Biochemist: Our target is a response regulator receiver domain-containing protein from Algoriphagus, and the binder is a nanobody.

Target sequence: MRTKILLIEDSKTLAENLKEIFEVFDYEVLDILTSAEKAMEVISTKKPDLILIDIKLKGIKNGIELAEEIRDKIKIPIVFITSYSGKDVIQKIQHLAPEGIVTKPFTYDALITSIELALANSKRN

Starting nanobody: EVQLVESGGGLVQPGGSLRLSCAASGFTATVLLTAWFRQAPGKEREFVAESKLVGGPKYGASVVGRFTMSRDDSKNTVYLQMNSLRAEDTAVYYCAAITADEDGRVSYYWGQGTLVTVSS

Folding the sequences together gives this model.
Amino acid sequence: MRTKILLIEDSKTLAENLKEIFEVFDYEVLDILTSAEKAMEVISTKKPDLILIDIKLKGIKNGIELAEEIRDKIKIPIVFITSYSGKDVIQKIQHLAPEGIVTKPFTYDALITSIELALANSKRN
Amino acid sequence: EVQLVESGGGLVQPGGSLRLSCAASGFTATVLLTAWFRQAPGKEREFVAESKLVGGPKYGASVVGRFTMSRDDSKNTVYLQMNSLRAEDTAVYYCAAITADEDGRVSYYWGQGTLVTVSS
């Protein structure tokens, strides 16, 4: 059974392209959300193995706020995608202890490796 | 222009070895996966081996333990080392690749094939 990913990314083109790339690595993208507002409902009904979140989302709630809500309720690995660099990102999200952070622009090996490490670490816990 | 060119095919006796090469040129995109397929006369195309950008190689059941895939990133070349060859390995061997560009667009490429004949 393939690993199930929930992708939260407001760029529809990037999200659909990532879905096709992930299929090459035997991942299934369960759903693509462009904002945070429906995320908790989808998480509870579709039960992903990993959540990939763009920190900057359109709408009222950003990706950091969504991840805080997820951590309060359920233990699922989170990997962030971000345009932010370095120490600024780490300071904003260190309390969430995300399983991975991938900065834009990213290489596909870095993205896939971050996902694999996040999944492997979650199985050990 | 993106091209995949196979080479290294030929005539070999049963029990012998050959190394196939798949040279890639013109790639400006990331190669996500390179694979070998083969097609014997009158048969459907068969998966032989694959190497993904992340993860170890995988092999078809009929060749596991005898064939080994490797790559040389400095030459943009992937190899298929074929050992302990058998008559049933006679086929045209094709290299294929899946790429993604910087915008994430996925593309698929096939080489023209190289003939391997295993015969006494």

Where do they meet?

Structural biologist: On a mostly helical target surface, where I21, V24, F25, Y108 and I112 form a hydrophobic patch bordered by acidic residues. Numbering runs sequentially along each chain, without an antibody scheme. All structures and binding effects here are computed estimates, presumably reasonable but never measured.

Biochemist: Is the binder's P57I mutant expected to keep, gain or lose binding?

Structural biologist: It is likely to gain, and becomes our template, the design carried forward. Neither proline nor isoleucine at this CDR2 position touches the target steadily, so contacts don't explain the gain.

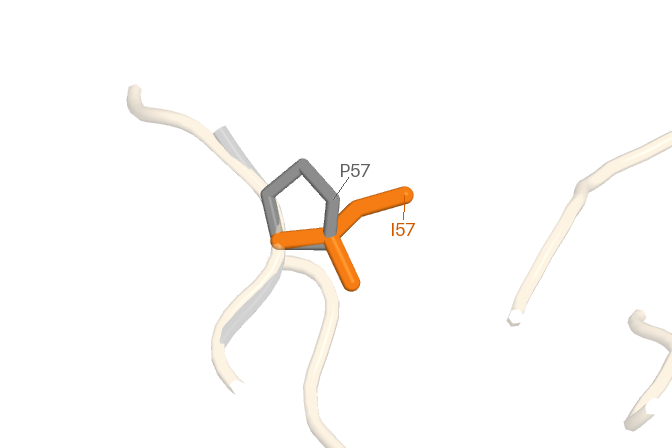
Binder replacement P57I, old side chain gray and new orange, with no target residue (blue in other close-ups) near enough to draw. In every panel, a dashed line is a polar contact in that particular model; the text follows the consensus of the predictions, so the two can differ.

Biochemist: How does L33I, in CDR1, affect the bound state?

Structural biologist: It is predicted to be greatly destabilised. The leucine rests against target V24, whereas the mutant has no reliable placement. Branching close to the backbone may disturb the loop.

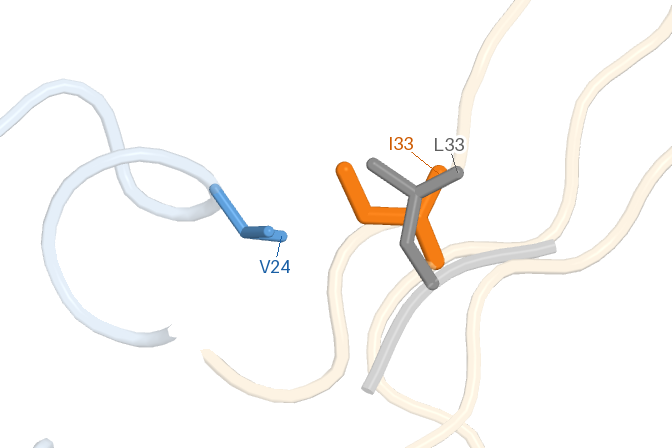
L33I beside target V24.

Biochemist: Would L33G/D103Y/G104D be a stronger or weaker candidate?

Structural biologist: Far weaker, by prediction, with no trustworthy complex. Besides altering position 33, it replaces CDR3 residues D103 and G104, which make backbone hydrogen bonds to target N17 and Y108 respectively. Any of the three could be responsible.

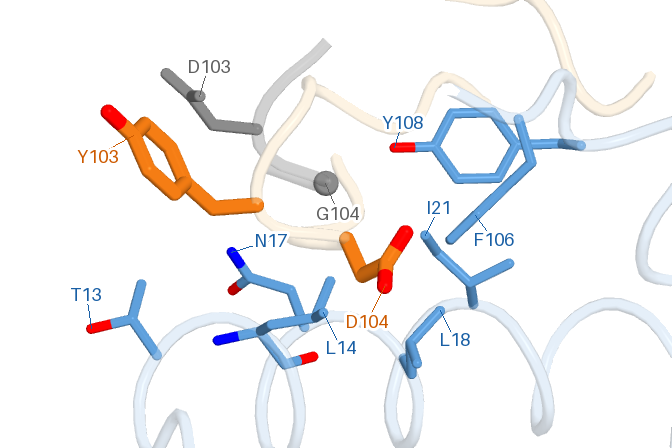
D103Y/G104D laid onto the template's pose, near target N17, I21 and Y108.

Biochemist: Hypothetically, would K52P/G104F make binding worse or better?

Structural biologist: Much worse in the model, which cannot place it convincingly. Binder K52 forms a salt bridge with target D26, lies against F25 and hydrogen-bonds to the V24 backbone. Proline cannot supply that charge, and phenylalanine at 104 may also be too bulky.

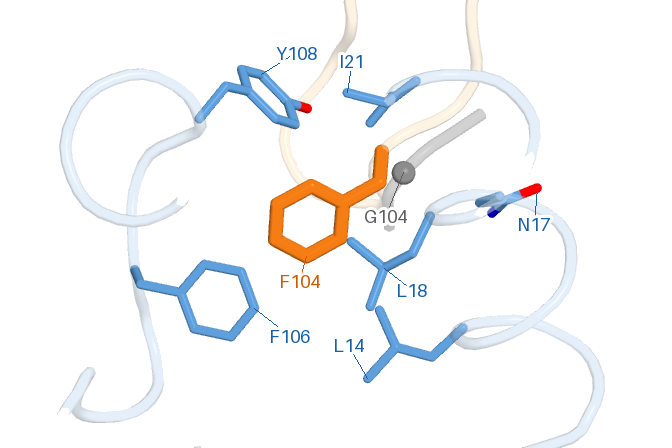
G104F among target L14, L18, I21 and Y108.

Biochemist: Should G55R/D103T keep, gain or lose binding?

Structural biologist: A gain is expected, and this becomes the template. In CDR2, G55 has no stable contact, but arginine lies along target F25, hydrogen-bonds to its backbone and forms a salt bridge with E116. Binder T103 keeps the backbone bond to target N17. Arginine's match to the acidic border is the likelier cause, though it isn't isolated.

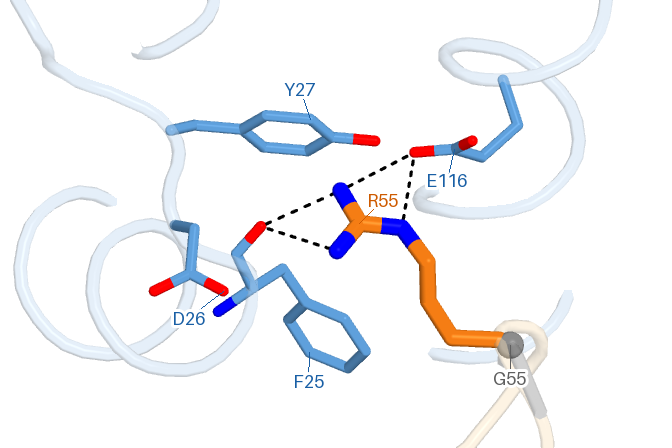
G55R with target F25, D26, Y27 and E116.

Biochemist: What does G104D alone do to the bound state?

Structural biologist: The modelled complex is destabilised. Aspartate touches target N17 and Y108 and hydrogen-bonds to the latter, in place of glycine's backbone bond. Meanwhile the binder's own Y108 loses its hydrogen bond to target E20. A charge beside the hydrophobic patch may cost more than the new contacts repay.

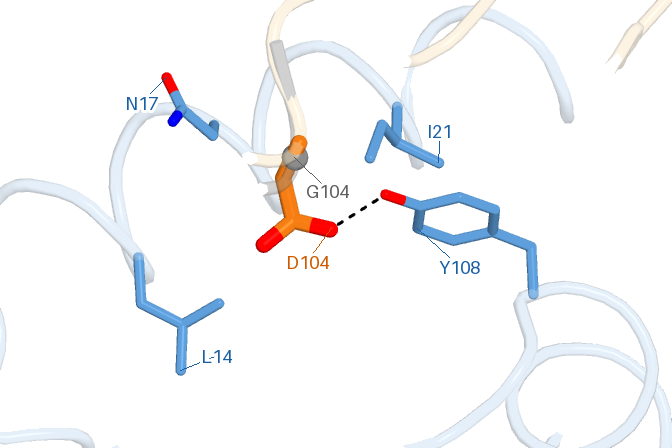
G104D near target L14, N17, I21 and Y108.

Biochemist: Is L33F/I98F/E102Q a stronger or weaker candidate?

Structural biologist: Much weaker, the prediction suggests, without a dependable binding position. Binder L33 and CDR3's I98 both meet target V24, while binder E102 only grazes target Y108. Two aromatic rings might crowd that valine.

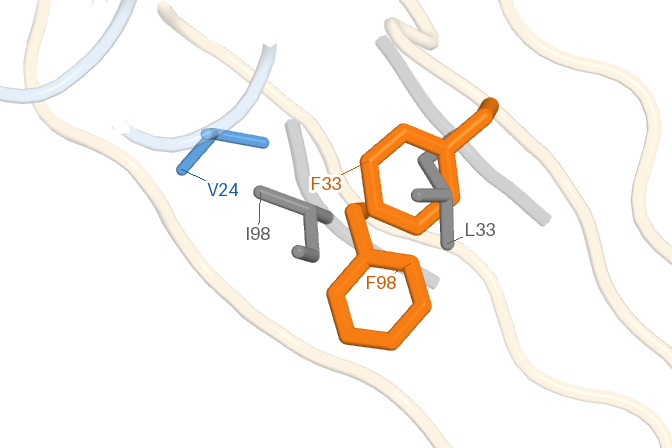
L33F/I98F around target V24.

Biochemist: Would R55S/D101F make the binder worse or better?

Structural biologist: Far worse, as computed, and its placement is uncertain. Serine cannot reproduce arginine's salt bridge to target E116, and replacing D101 could upset the CDR3 backbone bond to target Y108. Their effects can't be separated.

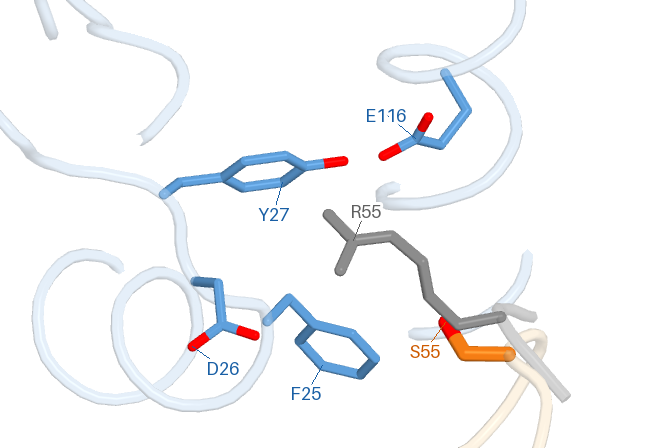
R55S facing target F25 and E116.

Biochemist: Do you expect T30S/R55H to keep, gain or lose binding?

Structural biologist: It is predicted to keep about the same binding, so the template stands. In CDR1, serine touches target Y108 as threonine does. Histidine trades the salt bridge with target E116 for a hydrogen bond and sits against F25 and Y27, so a salt bridge seems optional here.

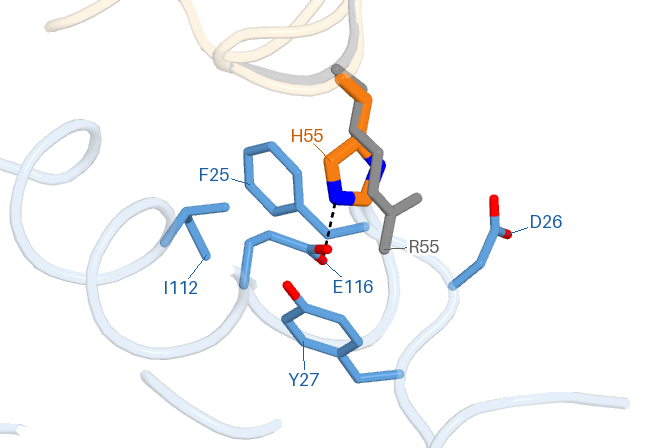
R55H with target F25, Y27 and E116.

Biochemist: How would you characterise the bound state with L53F/T103D?

Structural biologist: Severely destabilised in the prediction, with no clear docking. Binder L53, in CDR2, nestles among target F25, Y108 and D109. Earlier templates tolerate aspartate at 103, so suspicion falls on the phenylalanine.

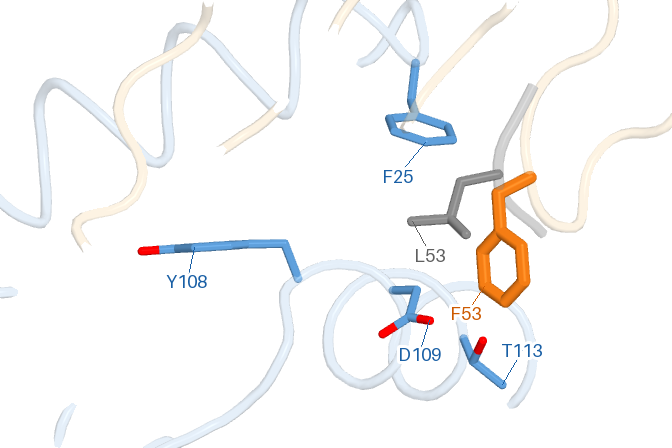
L53F near target F25, Y108, D109 and T113.

Biochemist: Is L53F by itself stronger or weaker?

Structural biologist: Far weaker, according to the model, and again not reliably placed. This replacement is therefore enough to do the damage. Presumably the space between target F25 and Y108 fits leucine but not a rigid ring.

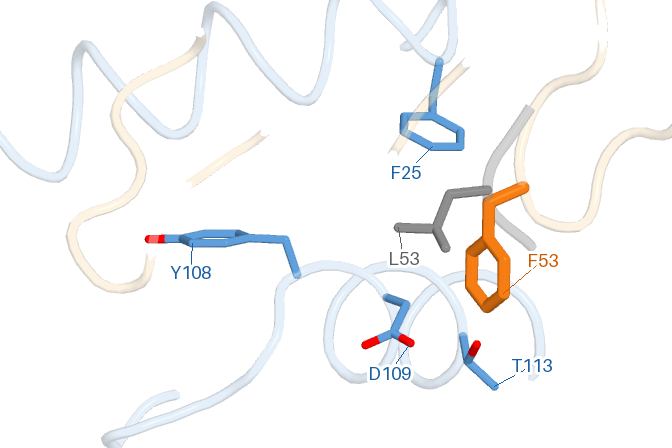
L53F alone, with target F25, Y108 and D109.

Biochemist: Would L33M/T103D/G104V bind worse or better?

Structural biologist: Better, by prediction, and it becomes the template. Where glycine offers only a backbone bond, V104 contacts target L14, N17, L18, I21 and Y108, with a backbone bond to N17. Binder D103 keeps its own bond to that asparagine, while M33 gives up steady contact with target V24. I infer that valine fills a hydrophobic hollow, although the gain belongs to all three replacements together.

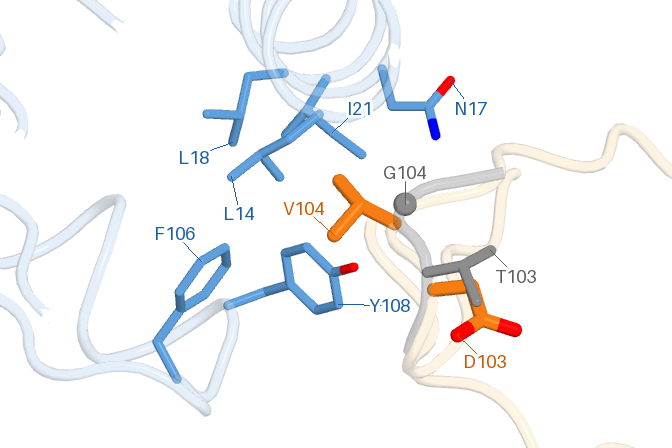
T103D/G104V with target L14, N17, L18, I21 and Y108.

Biochemist: Is L32F/L53V likely to keep, gain or lose binding?

Structural biologist: A heavy loss is predicted, leaving no credible arrangement. Both binder leucines press on target F25 and Y108, and L32, in CDR1, also reaches target I21. Enlarging one while shortening the other probably spoils the fit.

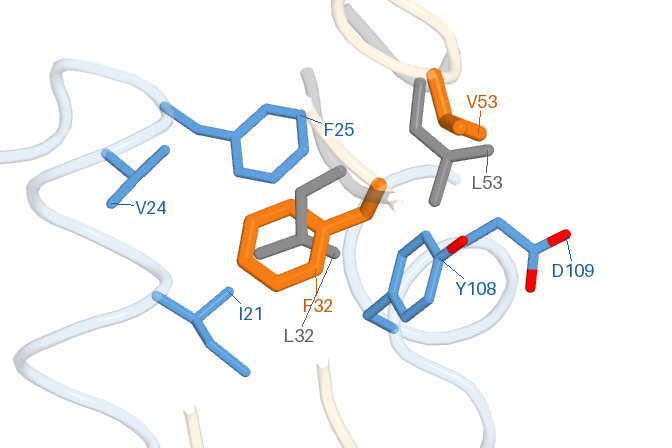
L32F/L53V against target I21, F25 and Y108.

Biochemist: What is the impact of L53E/I98S on the bound state?

Structural biologist: The computed complex is greatly destabilised, its geometry unresolved. Glutamate would bring negative charge to leucine's place beside target D109, and serine would offer target V24 less hydrophobic surface than isoleucine. Either could hurt.

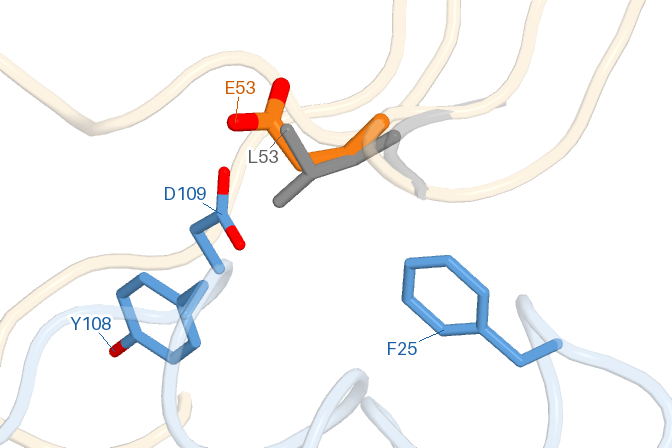
L53E laid onto the template's pose, near target F25, Y108 and D109.

Biochemist: Would L32G be a stronger or weaker candidate?

Structural biologist: Much weaker, with no convincing fit in the model. Glycine removes the side chain covering target I21, F25 and Y108 and may loosen CDR1, which suggests this leucine is an anchor.

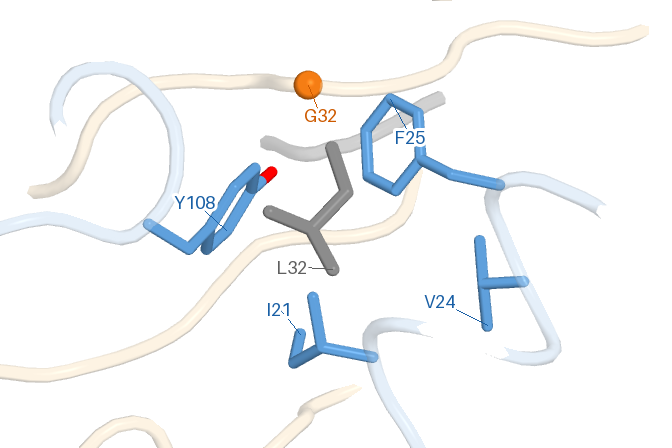
L32G opposite target I21, V24, F25 and Y108.

Biochemist: Might T30S/V54T/V106I make binding worse or better?

Structural biologist: Far worse, the model suggests, with the orientation left uncertain. Binder T30 meets target Y108, V54 meets target D109 and I112, and V106 meets target E20 and I21. T30S appears in an earlier neutral mutant, so added polarity at 54 or bulk at 106 seems more suspect.

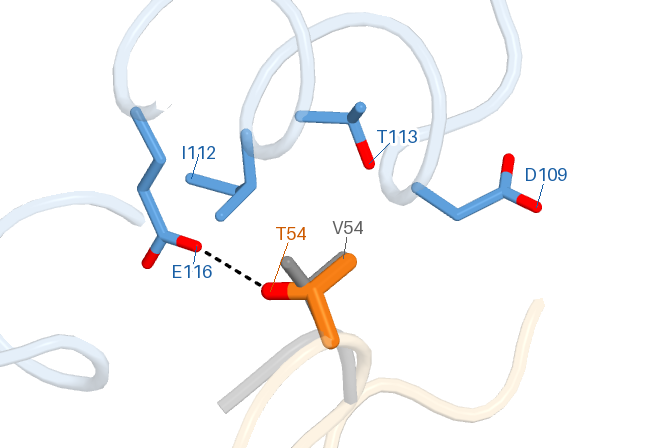
V54T beside target D109, I112, T113 and E116.

Biochemist: Should A29G/Y108R, on the binder, keep, gain or lose binding?

Structural biologist: It is expected to gain, and becomes the template. In CDR3, arginine turns tyrosine's hydrogen bond with target E20 into a salt bridge, plausibly suiting the acidic border. Position 29 in CDR1 has no lasting contact either way, though it could contribute indirectly.

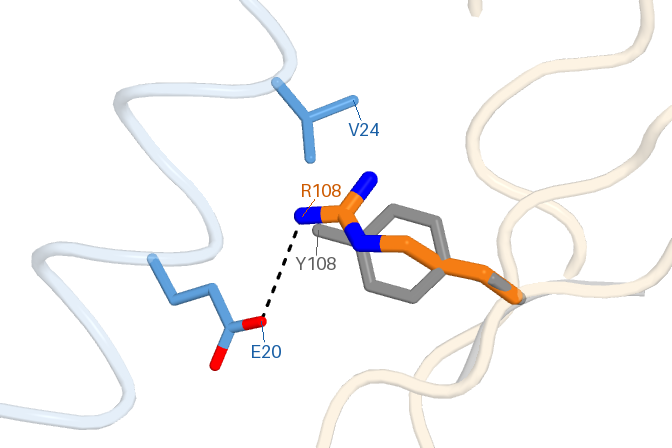
Binder Y108R with target E20 and V24.

Biochemist: How does V104G/V106I affect the bound state?

Structural biologist: It is predicted to be destabilised. Glycine keeps a backbone bond to target Y108 but loses the one to N17 and all of valine's packing. Binder I106 still touches target E20 and I21, and binder A100 gains contact with I21, apparently too little to make up for the emptied hollow.

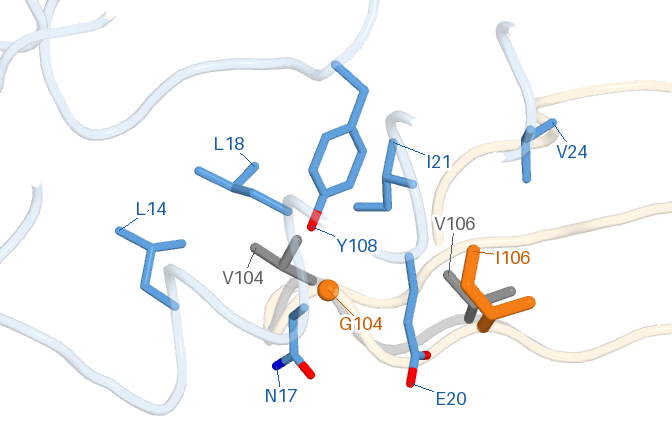
V104G/V106I with target L14, N17, L18, E20, I21 and Y108.

Biochemist: Which design comes out best overall?

Structural biologist: The one carrying A29G/L33M/G55R/P57I/G104V/Y108R, with position 103 back to aspartate. Its predicted binding is far better than the starting nanobody's, though confidence in the interface is moderate.

Final sequence: EVQLVESGGGLVQPGGSLRLSCAASGFTGTVLMTAWFRQAPGKEREFVAESKLVRGIKYGASVVGRFTMSRDDSKNTVYLQMNSLRAEDTAVYYCAAITADEDVRVSRYWGQGTLVTVSS

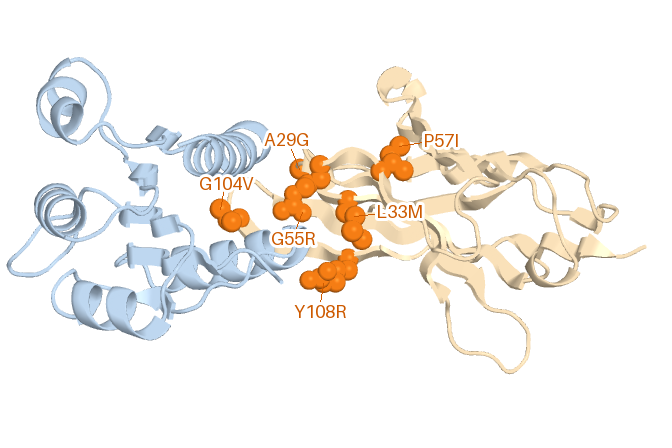
The final complex, target pale blue and binder pale orange, with side chains that differ from the start as orange spheres.

Biochemist: So what does this target want from a binder?

Structural biologist: The predictions favor closely fitted aliphatic side chains at the centre: binder L32 and L53 against target F25 and Y108, supported by binder V54, I98 and V106. Valine at 104 appears to suit the hollow by target L14, L18 and I21, while the CDR3 backbone bonds to target N17 and Y108.

Around the edge, they favor positive or hydrogen-bonding partners for the target's acids: binder K52 for D26, arginine or histidine at 55 for E116, and R108 for E20.

They argue against phenylalanine at binder position 53, glycine at 32, isoleucine at 33 and aspartate at 104. Aromatic rings at 32, 33, 98 or 104 and polar replacements at 53, 54 or 98 also look risky, though that evidence comes only from combined replacements.